The binder covers a largely helical surface of Clostridium cytidylate kinase, formed by the target's C-terminal helix, a helix near its N-terminus and the loop that follows the latter. Leucines and a tyrosine give this surface a nonpolar core, with polar and charged side chains around it.

The target sequence is: MLNGIIIMGLNGSGKSTICHELADLLDYRRMDVEDYYFLDSDILYAKSRTHEEVRQLMLDDIKIYHNYVLSSLGCNWGSEIVSTYKLAILLYAPLQVRLERIKQREITCFGNRVLEGGDMYESQKRFHDMVVSRSAKDIKQQACSLTCPVLEINATLPVKEILGLIYSYYLNMLEE

The starting design, a minibinder of 68 residues, is: MDLMKDFNENGPNPPVQLHRIVVAARRAGISAEETRREALAHVAGLPDPNLRRRLLRAVEILVADEFK

Predicted complex (target, then binder):
């Protein structure tokens, strides 16, 4: 039996954190789409994989591990993967909260390079502008086509509370 | 025959069973503190030490959610 939980949300919604913590609680394979785009230990410089290459790598892992929690912006990963979703979580948070979370992660990862005067400052400003312009419409539209339950959760709640909502819901599903 | 298999020595899925214990304690009016003690006692009785370590964290999550 293949059992997937997909954690969706716009940039800065906390989906990677919830995915990591939930996978640990369930002893499920943690899957993050961003890791598939850039994970290859033999590559001398990073190139983005195509959507289809990522899909195939994810499908291969699902067939090996069977139980997983996936962090992804959207859910359209093809019928072979989509059919394994047992529960979908859509995290939402106000834009300002998401932008602050993104800024803090960037500083943690890159330090002074993303601050004013650093070599990544202008690229990060362009990324922030893209995040401002993006709406949840596309990911909500994708989620409407799912046949599994979809839980929309306020991502401004403490992580522990979000985990409690998801974990207890999922354990009830497994009981029946 | 299928019912006999469902009642093997390990019982149902351990996280599911732990959740049942927490919910039943809440419904019986048992305090959050006493529910935590009962849940921890259940986890301490599980035979697999790796499962015990994992479910100790689950007690915190489940009790907090049930008694919020």
């Amino acid at each position: 039996m293949l059992n997937g939980i997909i954690i969706m949300g716009l940039n800065g919604s906390g989906k990677s954190t919830i995915c990591h913590e939930l996978a640990d609680l369930l002893d499920y394979r943690r899957m993050d789409v961003e890791d598939y785009y850039f994970l290859d230990s033999d590559i001398l410089y990073a190139k983005s994989r195509t959507h289809e290459e990522v899909r195939q790598l994810m499908l291969d892992d699902i067939k090996i591990y069977h139980n997983y929690v996936l962090s992804s912006l959207g859910c359209n990963w093809g019928s072979e993967i989509v059919s394994t979703y047992k529960l979908a979580i859509l995290l939402y948070a106000p834009l300002q909260v998401r932008l602050e979370r993104i800024k803090q992660r960037e500083i943690t990862c890159f330090g002074n390079r993303v601050l004013e005067g650093g070599d990544m400052y202008e690229s990060q400003k362009r990324f922030h502008d893209m995040v401002v312009s993006r709406s949840a419409k596309d990911i909500k539209q994708q989620a409407c086509s799912l046949t599994c339950p979809v839980l929309e959760i306020n991502a401004t709640l403490p992580v522990k509370e979000i985990l409690g909502l998801i974990y207890s819901y999922y354990l009830n599903m497994l009981e029946e | 025959m299928d019912l006999m298999k469902d009642f093997n020595e390990n019982g149902p899925n351990p996280p599911v069973q732990l959740h049942r214990i927490v919910v039943a304690a809440r419904r019986a009016g048992i305090s959050a503190e006493e529910t935590r003690r009962e849940a921890l006692a259940h986890v301490a009785g599980l035979p697999d030490p790796n499962l015990r370590r994992r479910l100790l964290r689950a007690v915190e999550i489940l009790v907090a959610d049930e008694f919020k």

However plausible, the structures and binding effects described here are all computed, and none is measured.

From the binder's first helix, Pro15, Val16 and His19 gather around target Leu171, while Arg20 pairs with target Glu175. From its third helix, Arg54 and Arg57 pair with target Asp27 and Glu21, and Ala58, Ile61, Leu62 and Asp65 lie across the target's Leu25 and C-terminal helix. Each mutant is made from the best design so far and compared with it, and substitutions always refer to the binder.

The mutant p.Val16Phe + p.Ala64Glu deserves a look, because it is predicted to impair binding severely. Val16 originally rests against target Leu171, Leu174 and Glu175, whereas Ala64 only grazes target Lys160. The mutant cannot be placed reliably on the target, so its contacts are unknown. The aromatic ring may be too large for the valine's place, but the two substitutions cannot be separated.

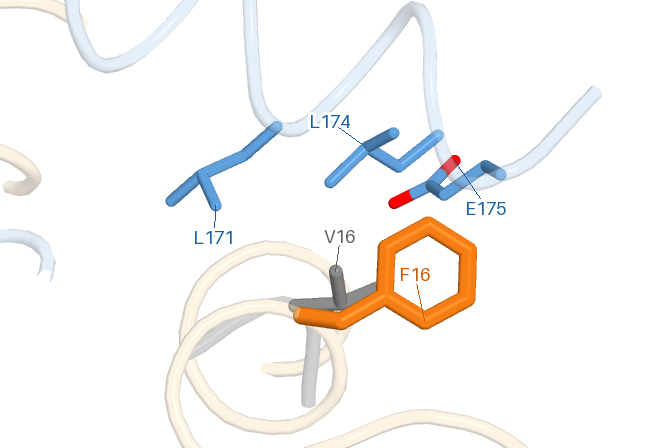
The p.Val16Phe site beside target Leu171, Leu174 and Glu175, with the old side chain in gray, the new one in orange and target residues in blue. Throughout, dashed lines are the polar contacts of just the one model drawn; the text counts only contacts that most of the models share.

Provided p.Leu62Asp is present, the binder's hold on the target is expected to loosen greatly. Leu62 sits against target Tyr167, Ser168 and Leu171, and with aspartate no dependable complex emerges. The likely cause is the loss of nonpolar contact, compounded by the cost of stripping water from a carboxylate.

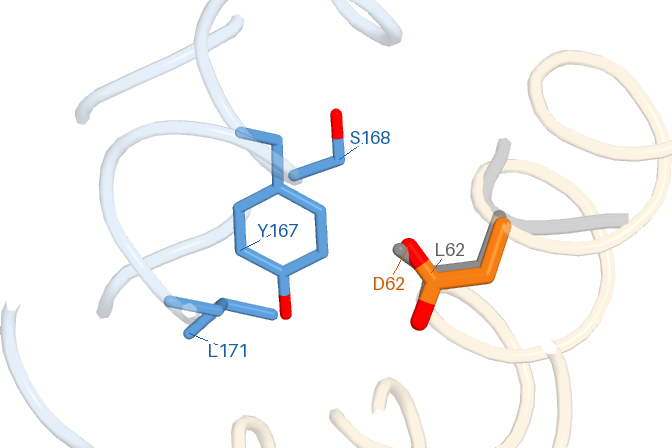
The p.Leu62Asp substitution overlaid on the earlier pose, with target Tyr167, Ser168 and Leu171.

Consider p.Val16Leu + p.Ala58Ser + p.Glu60Asp, which worsens predicted binding sharply. It enlarges the side chain next to target Leu171 and Leu174, adds a hydroxyl where Ala58 meets target Tyr167, and shortens an acid at the fringe of target Lys160. The resulting arrangement is too uncertain to show which change is responsible.

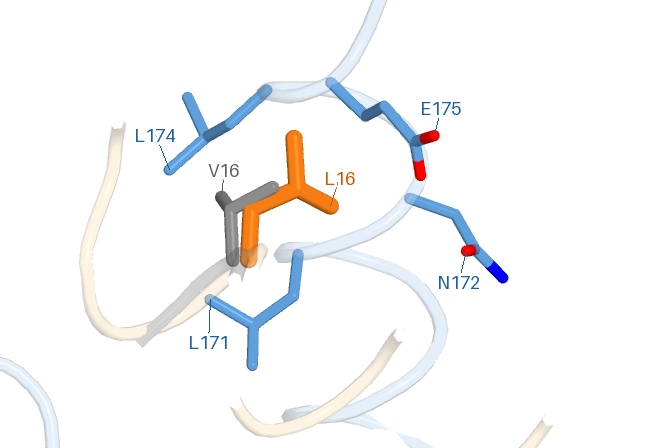
The p.Val16Leu substitution overlaid on the earlier pose, with target Leu171, Asn172, Leu174 and Glu175.

As long as p.Asn50Ser + p.Glu60Asp is included, the binder is predicted to outbind the starting design. Position 50 makes no lasting target contact with either side chain. Glu60 only brushes target Lys160, but Asp60 forms a salt bridge with it, perhaps because the shorter chain positions its charge better. This bridge is a plausible, though not isolated, source of the gain. Both substitutions are carried forward.

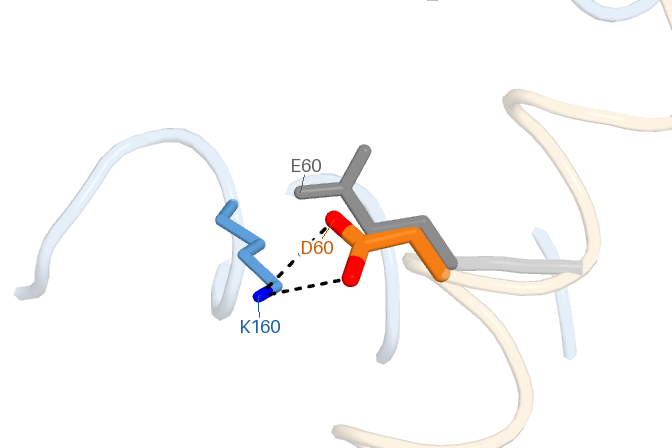
The p.Glu60Asp substitution with target Lys160.

Our model estimates that p.Ala58Met greatly diminishes binding. The methyl group of Ala58 lies against target Tyr167, and its replacement leaves the binder without a well-defined position. Since methionine is also nonpolar, size is the probable difficulty: the binder's helix seems to pass too close to the tyrosine to admit a long side chain.

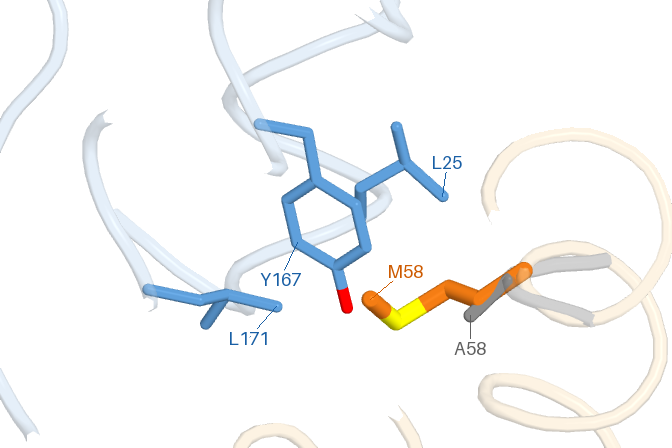
The p.Ala58Met substitution overlaid on the earlier pose, with target Leu25, Tyr167 and Leu171.

The combination p.Arg20Asn + p.Arg57Tyr + p.Ile61Trp merits attention, as it severely impairs computed binding. In the best design so far, Arg20 is only marginally in contact with target Glu175, Arg57 pairs with target Glu21, and Ile61 nestles against target Leu25, Lys160 and Leu163. No reliable complex is obtained. Lost charge pairing and crowding by tryptophan are both credible explanations.

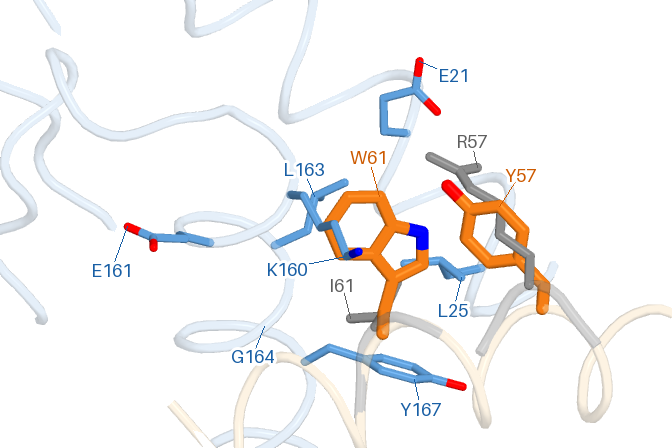
The p.Arg57Tyr and p.Ile61Trp substitutions overlaid on the earlier pose, with target residues including Glu21, Leu25, Lys160 and Leu163.

With p.Asn13Met + p.Arg54Glu + p.Asp60Gln present, the predicted hold becomes far looser. Asn13, in a loop, hardly reaches target Leu174, but Arg54 and Asp60 form salt bridges with target Asp27 and Lys160. The mutant's placement is unresolved. Reversing one charge beside an acidic patch while neutralizing the other could account for this, although neither effect is isolated.

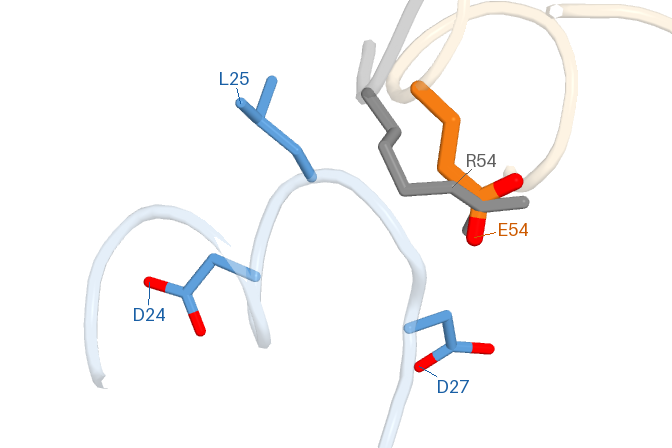
The p.Arg54Glu substitution overlaid on the earlier pose, with target Asp24, Leu25 and Asp27.

Consider next p.His42Phe + p.Ala58Gly + p.Asp65Asn, which improves predicted binding. Position 42, in the second helix, stays clear of the target. Gly58 gives up the alanine's firm contact with target Tyr167 and only skims that residue and Leu25. Asn65 keeps the aspartate's contact with target Gly164 and hydrogen bond to Ser168, without the charge, and binder His19 now reaches target Asn172. A closer fit or easier burial of a neutral amide may help, but the credit belongs to the set, which is retained whole.

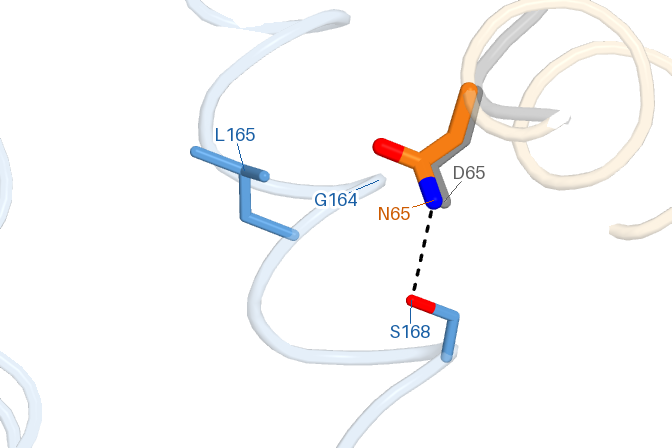
The p.Asp65Asn substitution with target Gly164, Leu165 and Ser168.

As long as p.Pro15Met + p.Val16Phe is included, the binder is expected to fall far short of the best design so far. Met15 extends beyond target Leu171 to Leu26 and Tyr167, and Phe16 adds Leu171 to the valine's contacts with Leu174 and Glu175. Although binder His19 gains a hydrogen bond to target Ser168, Asn65 loses its own, and Leu62 parts from target Leu171. The added bulk appears to disturb the third helix's fit.

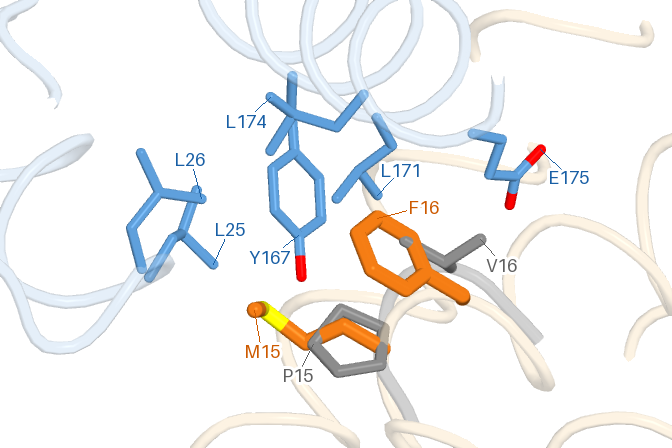
The p.Pro15Met and p.Val16Phe substitutions with target residues including Leu26, Tyr167, Leu171 and Leu174.

By our model's estimate, p.Asp60Gly + p.Asn65Leu reduces binding greatly. Gly60 cannot pair with target Lys160, and Leu65 touches target Gly164 and Leu165 but cannot hydrogen-bond to Ser168. New links from binder His19 to target Ser168 and from binder Arg53 to target Asp24 apparently fail to compensate. A glycine at position 60 may also destabilize the helix.

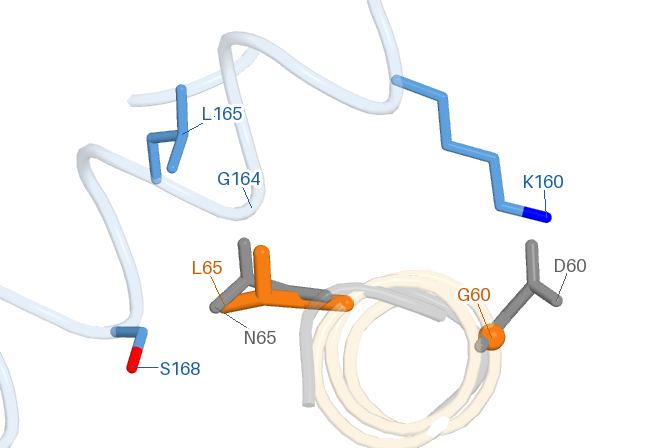
The p.Asp60Gly and p.Asn65Leu substitutions with target Lys160, Gly164, Leu165 and Ser168.

The substitution p.Gly58Ser is worth examining, because it is predicted to impair binding severely. Where glycine makes only glancing contact, serine presses against target Tyr167 and hydrogen-bonds to it, and the binder shifts on the target. Taken with the methionine result, this suggests that space at position 58 is scarce, and that a hydrogen bond does not repay the displacement.

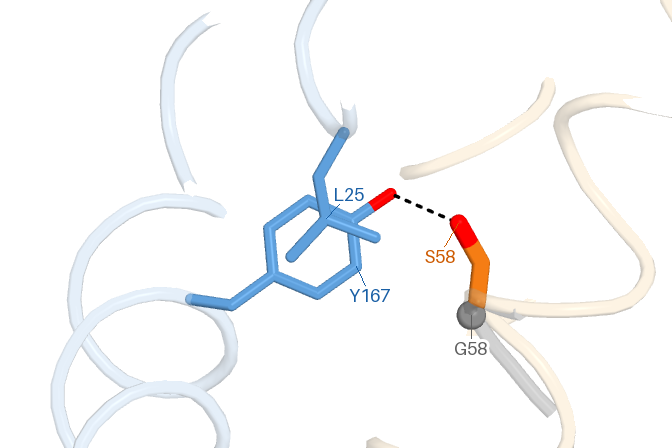
The p.Gly58Ser substitution with target Leu25 and Tyr167.

Provided p.Arg27Lys is present, the binder's hold is expected to tighten. Neither arginine nor lysine at this first-helix position engages the target steadily. Elsewhere, binder Val16 gains contact with target Leu171, and binder Arg53 forms a salt bridge with target Asp24. Any effect is presumably indirect, as the contacts do not explain how so conservative a change produces it. The substitution is kept.

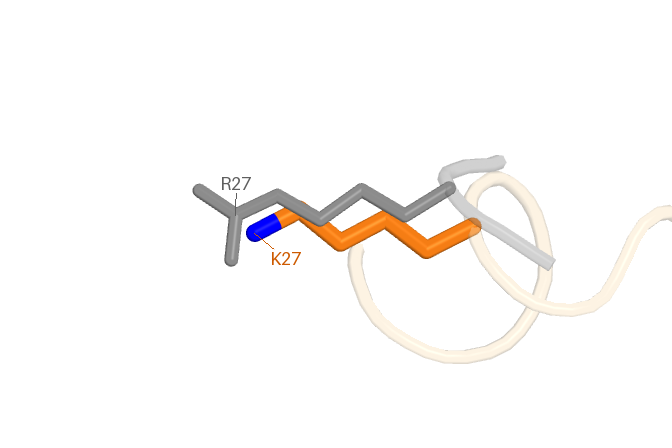
The p.Arg27Lys substitution, with no target residue near enough to be drawn.

Consider p.Arg57Lys + p.Asp60Glu, which leaves predicted binding about the same. Lys57 preserves the arginine's salt bridges to target Glu21 and Asp24 but not its contact with Leu25, while Glu60 lets the bridge to target Lys160 lapse. Positive charge may thus be the main requirement at position 57, and the Lys160 bridge seems dispensable in this setting. The pair is not adopted.

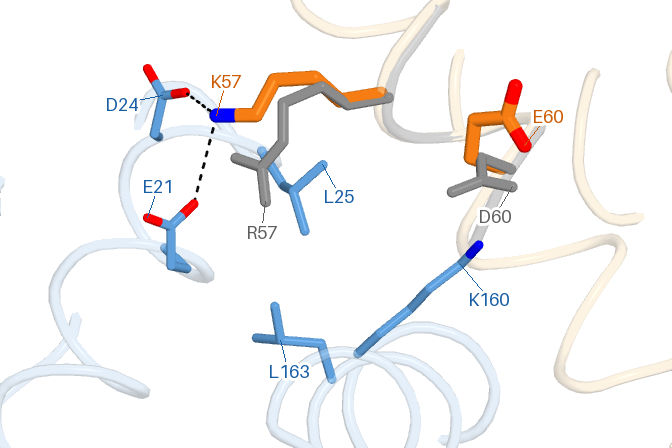
The p.Arg57Lys and p.Asp60Glu substitutions with target Glu21, Asp24, Leu25, Lys160 and Leu163.

As long as p.Asn65Glu is included, predicted binding lags far behind that of the best design so far. Like leucine, glutamate touches target Gly164 and Leu165 without bonding to Ser168. Binder Arg53 and Arg57 also lose their bridges to target Asp24, and Val16 leaves target Leu171. Because aspartate does make the hydrogen bond, excess length is a likelier cause than charge alone.

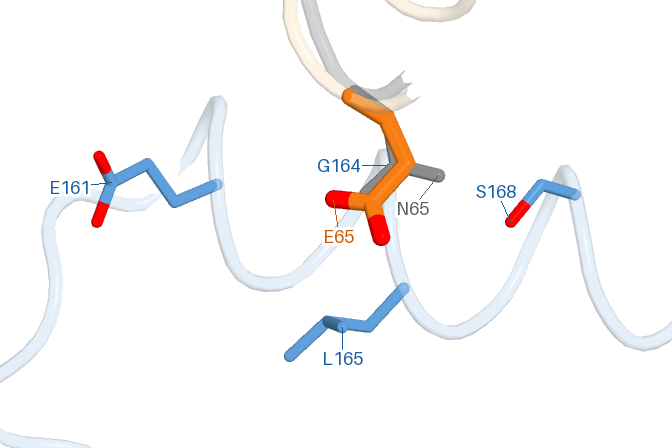
The p.Asn65Glu substitution with target Glu161, Gly164, Leu165 and Ser168.

Our model estimates that p.Arg20Gln + p.Leu62Tyr + p.Lys68Arg greatly weakens binding. The mutant removes the charge that pairs with target Glu175, puts a large ring in the leucine's place against target Tyr167, Ser168 and Leu171, and alters a terminal residue that scarcely meets target Leu165. No trustworthy complex results. The first two changes are the more natural suspects, though the blame cannot be divided.

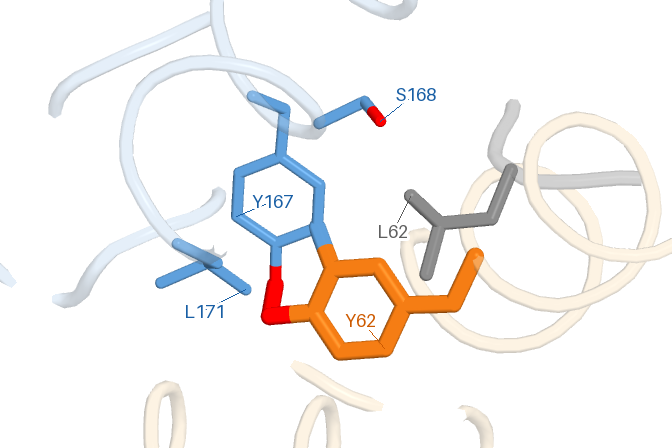
The p.Leu62Tyr substitution with target Tyr167, Ser168 and Leu171.

The substitution p.Arg20Glu repays a look, because it sharply impairs computed binding. Arg20 lies along target Glu175 and forms a salt bridge with it; Glu20 stays in contact but sets one negative charge beside another. Repulsion is the probable cause, and it may also explain why binder Val16 loses target Leu171 and binder Arg53 loses target Asp24.

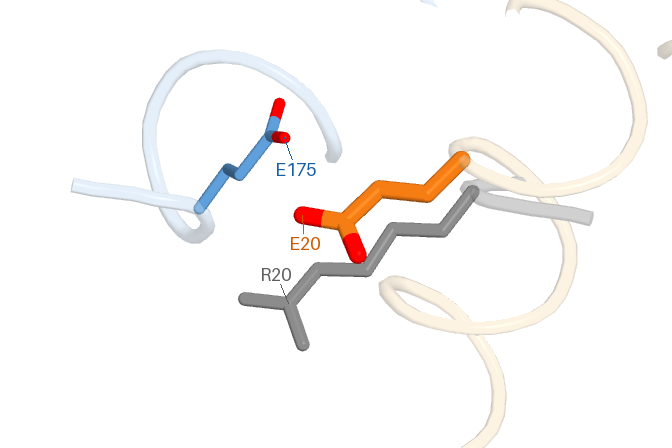
The p.Arg20Glu substitution with target Glu175.

With p.Arg57Phe + p.Gly58Phe + p.Asp60Glu present, the hold is predicted to loosen greatly. Phe57 cannot reproduce the salt bridges to target Glu21 and Asp24, and Phe58 introduces a ring into the narrow space by target Leu25 and Tyr167. The binder finds no clear placement. Since Glu60, which replaces the partner of target Lys160, is tolerated alongside Lys57, the phenylalanines are the likelier cause.

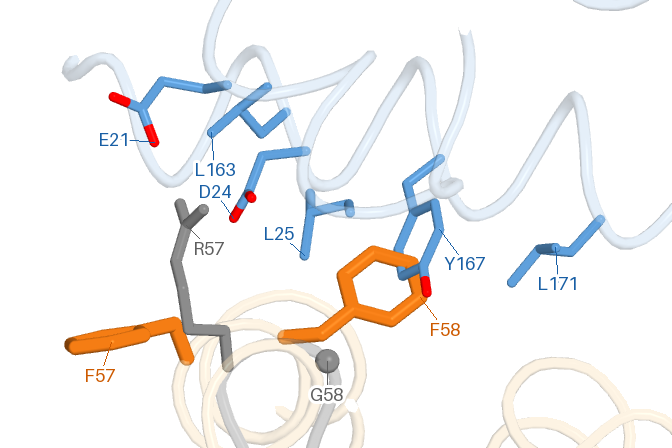
The p.Arg57Phe and p.Gly58Phe substitutions overlaid on the earlier pose, with target residues including Glu21, Asp24, Leu25 and Tyr167.

Consider p.Lys68Pro, which worsens predicted binding. The terminal lysine only grazes target Leu165, and proline makes no steady contact. Binder Asn65 loses its hydrogen bond to target Ser168, and the Val16 contact with target Leu171 and Arg53 bridge to target Asp24 disappear, although binder His19 now bonds to Ser168 and Arg54 pairs with target Asp27. Proline may distort the end of the third helix, near Asn65.

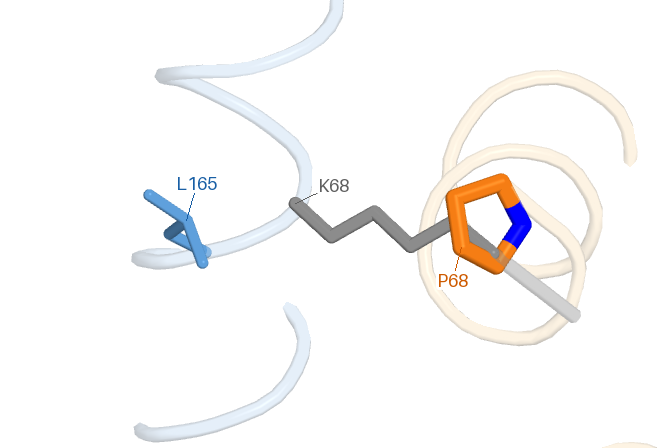
The p.Lys68Pro substitution with target Leu165.

The best design overall is therefore p.Arg27Lys + p.His42Phe + p.Asn50Ser + p.Ala58Gly + p.Glu60Asp + p.Asp65Asn. It is predicted to bind far better than the starting design, and its interface is modelled with confidence, although binder Arg36 lies near the like charge of target Lys160.

Its sequence is: MDLMKDFNENGPNPPVQLHRIVVAARKAGISAEETRREALAFVAGLPDPSLRRRLLRGVDILVANEFK

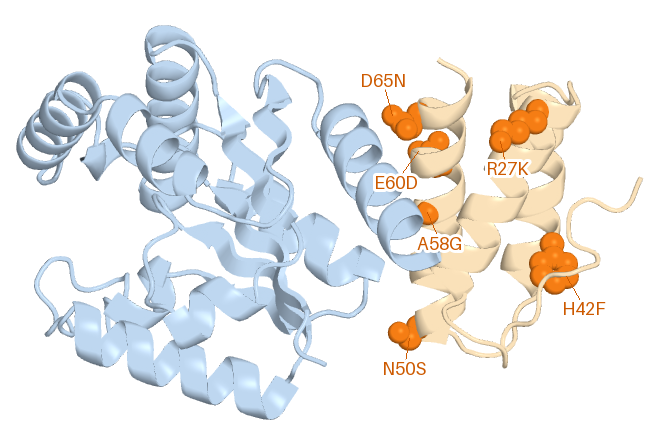
The final complex, with the target in pale blue, the binder in pale orange and side chains that differ from the start as orange spheres.

Against this target, the predictions favor a close-fitting nonpolar core of modest side chains. Binder Pro15, Val16 and His19 surround target Leu171, Ile61 covers target Leu25 and Leu163, and Leu62 covers target Tyr167 and Leu171. Position 58 appears to need glycine or alanine, and position 65 a short polar side chain, asparagine or aspartate, that can hydrogen-bond to target Ser168.

At the rim, the predictions favor positive charge facing the target's acids: Arg20 at Glu175, Arg53 and Arg54 near Asp24 and Asp27, and arginine or lysine at position 57 between Glu21 and Asp24. Aspartate at position 60 pairs with target Lys160, though glutamate can serve. The clearest things to avoid are serine or larger residues at 58, an acid at 20 or 62, glutamate at 65 and proline at 68. Added bulk at 15, 16, 61 or 62 is also disfavored, but only on the evidence of combined substitutions. Even an extra contact or hydrogen bond can accompany weaker predicted binding when the rest of the interface has to move to accommodate it.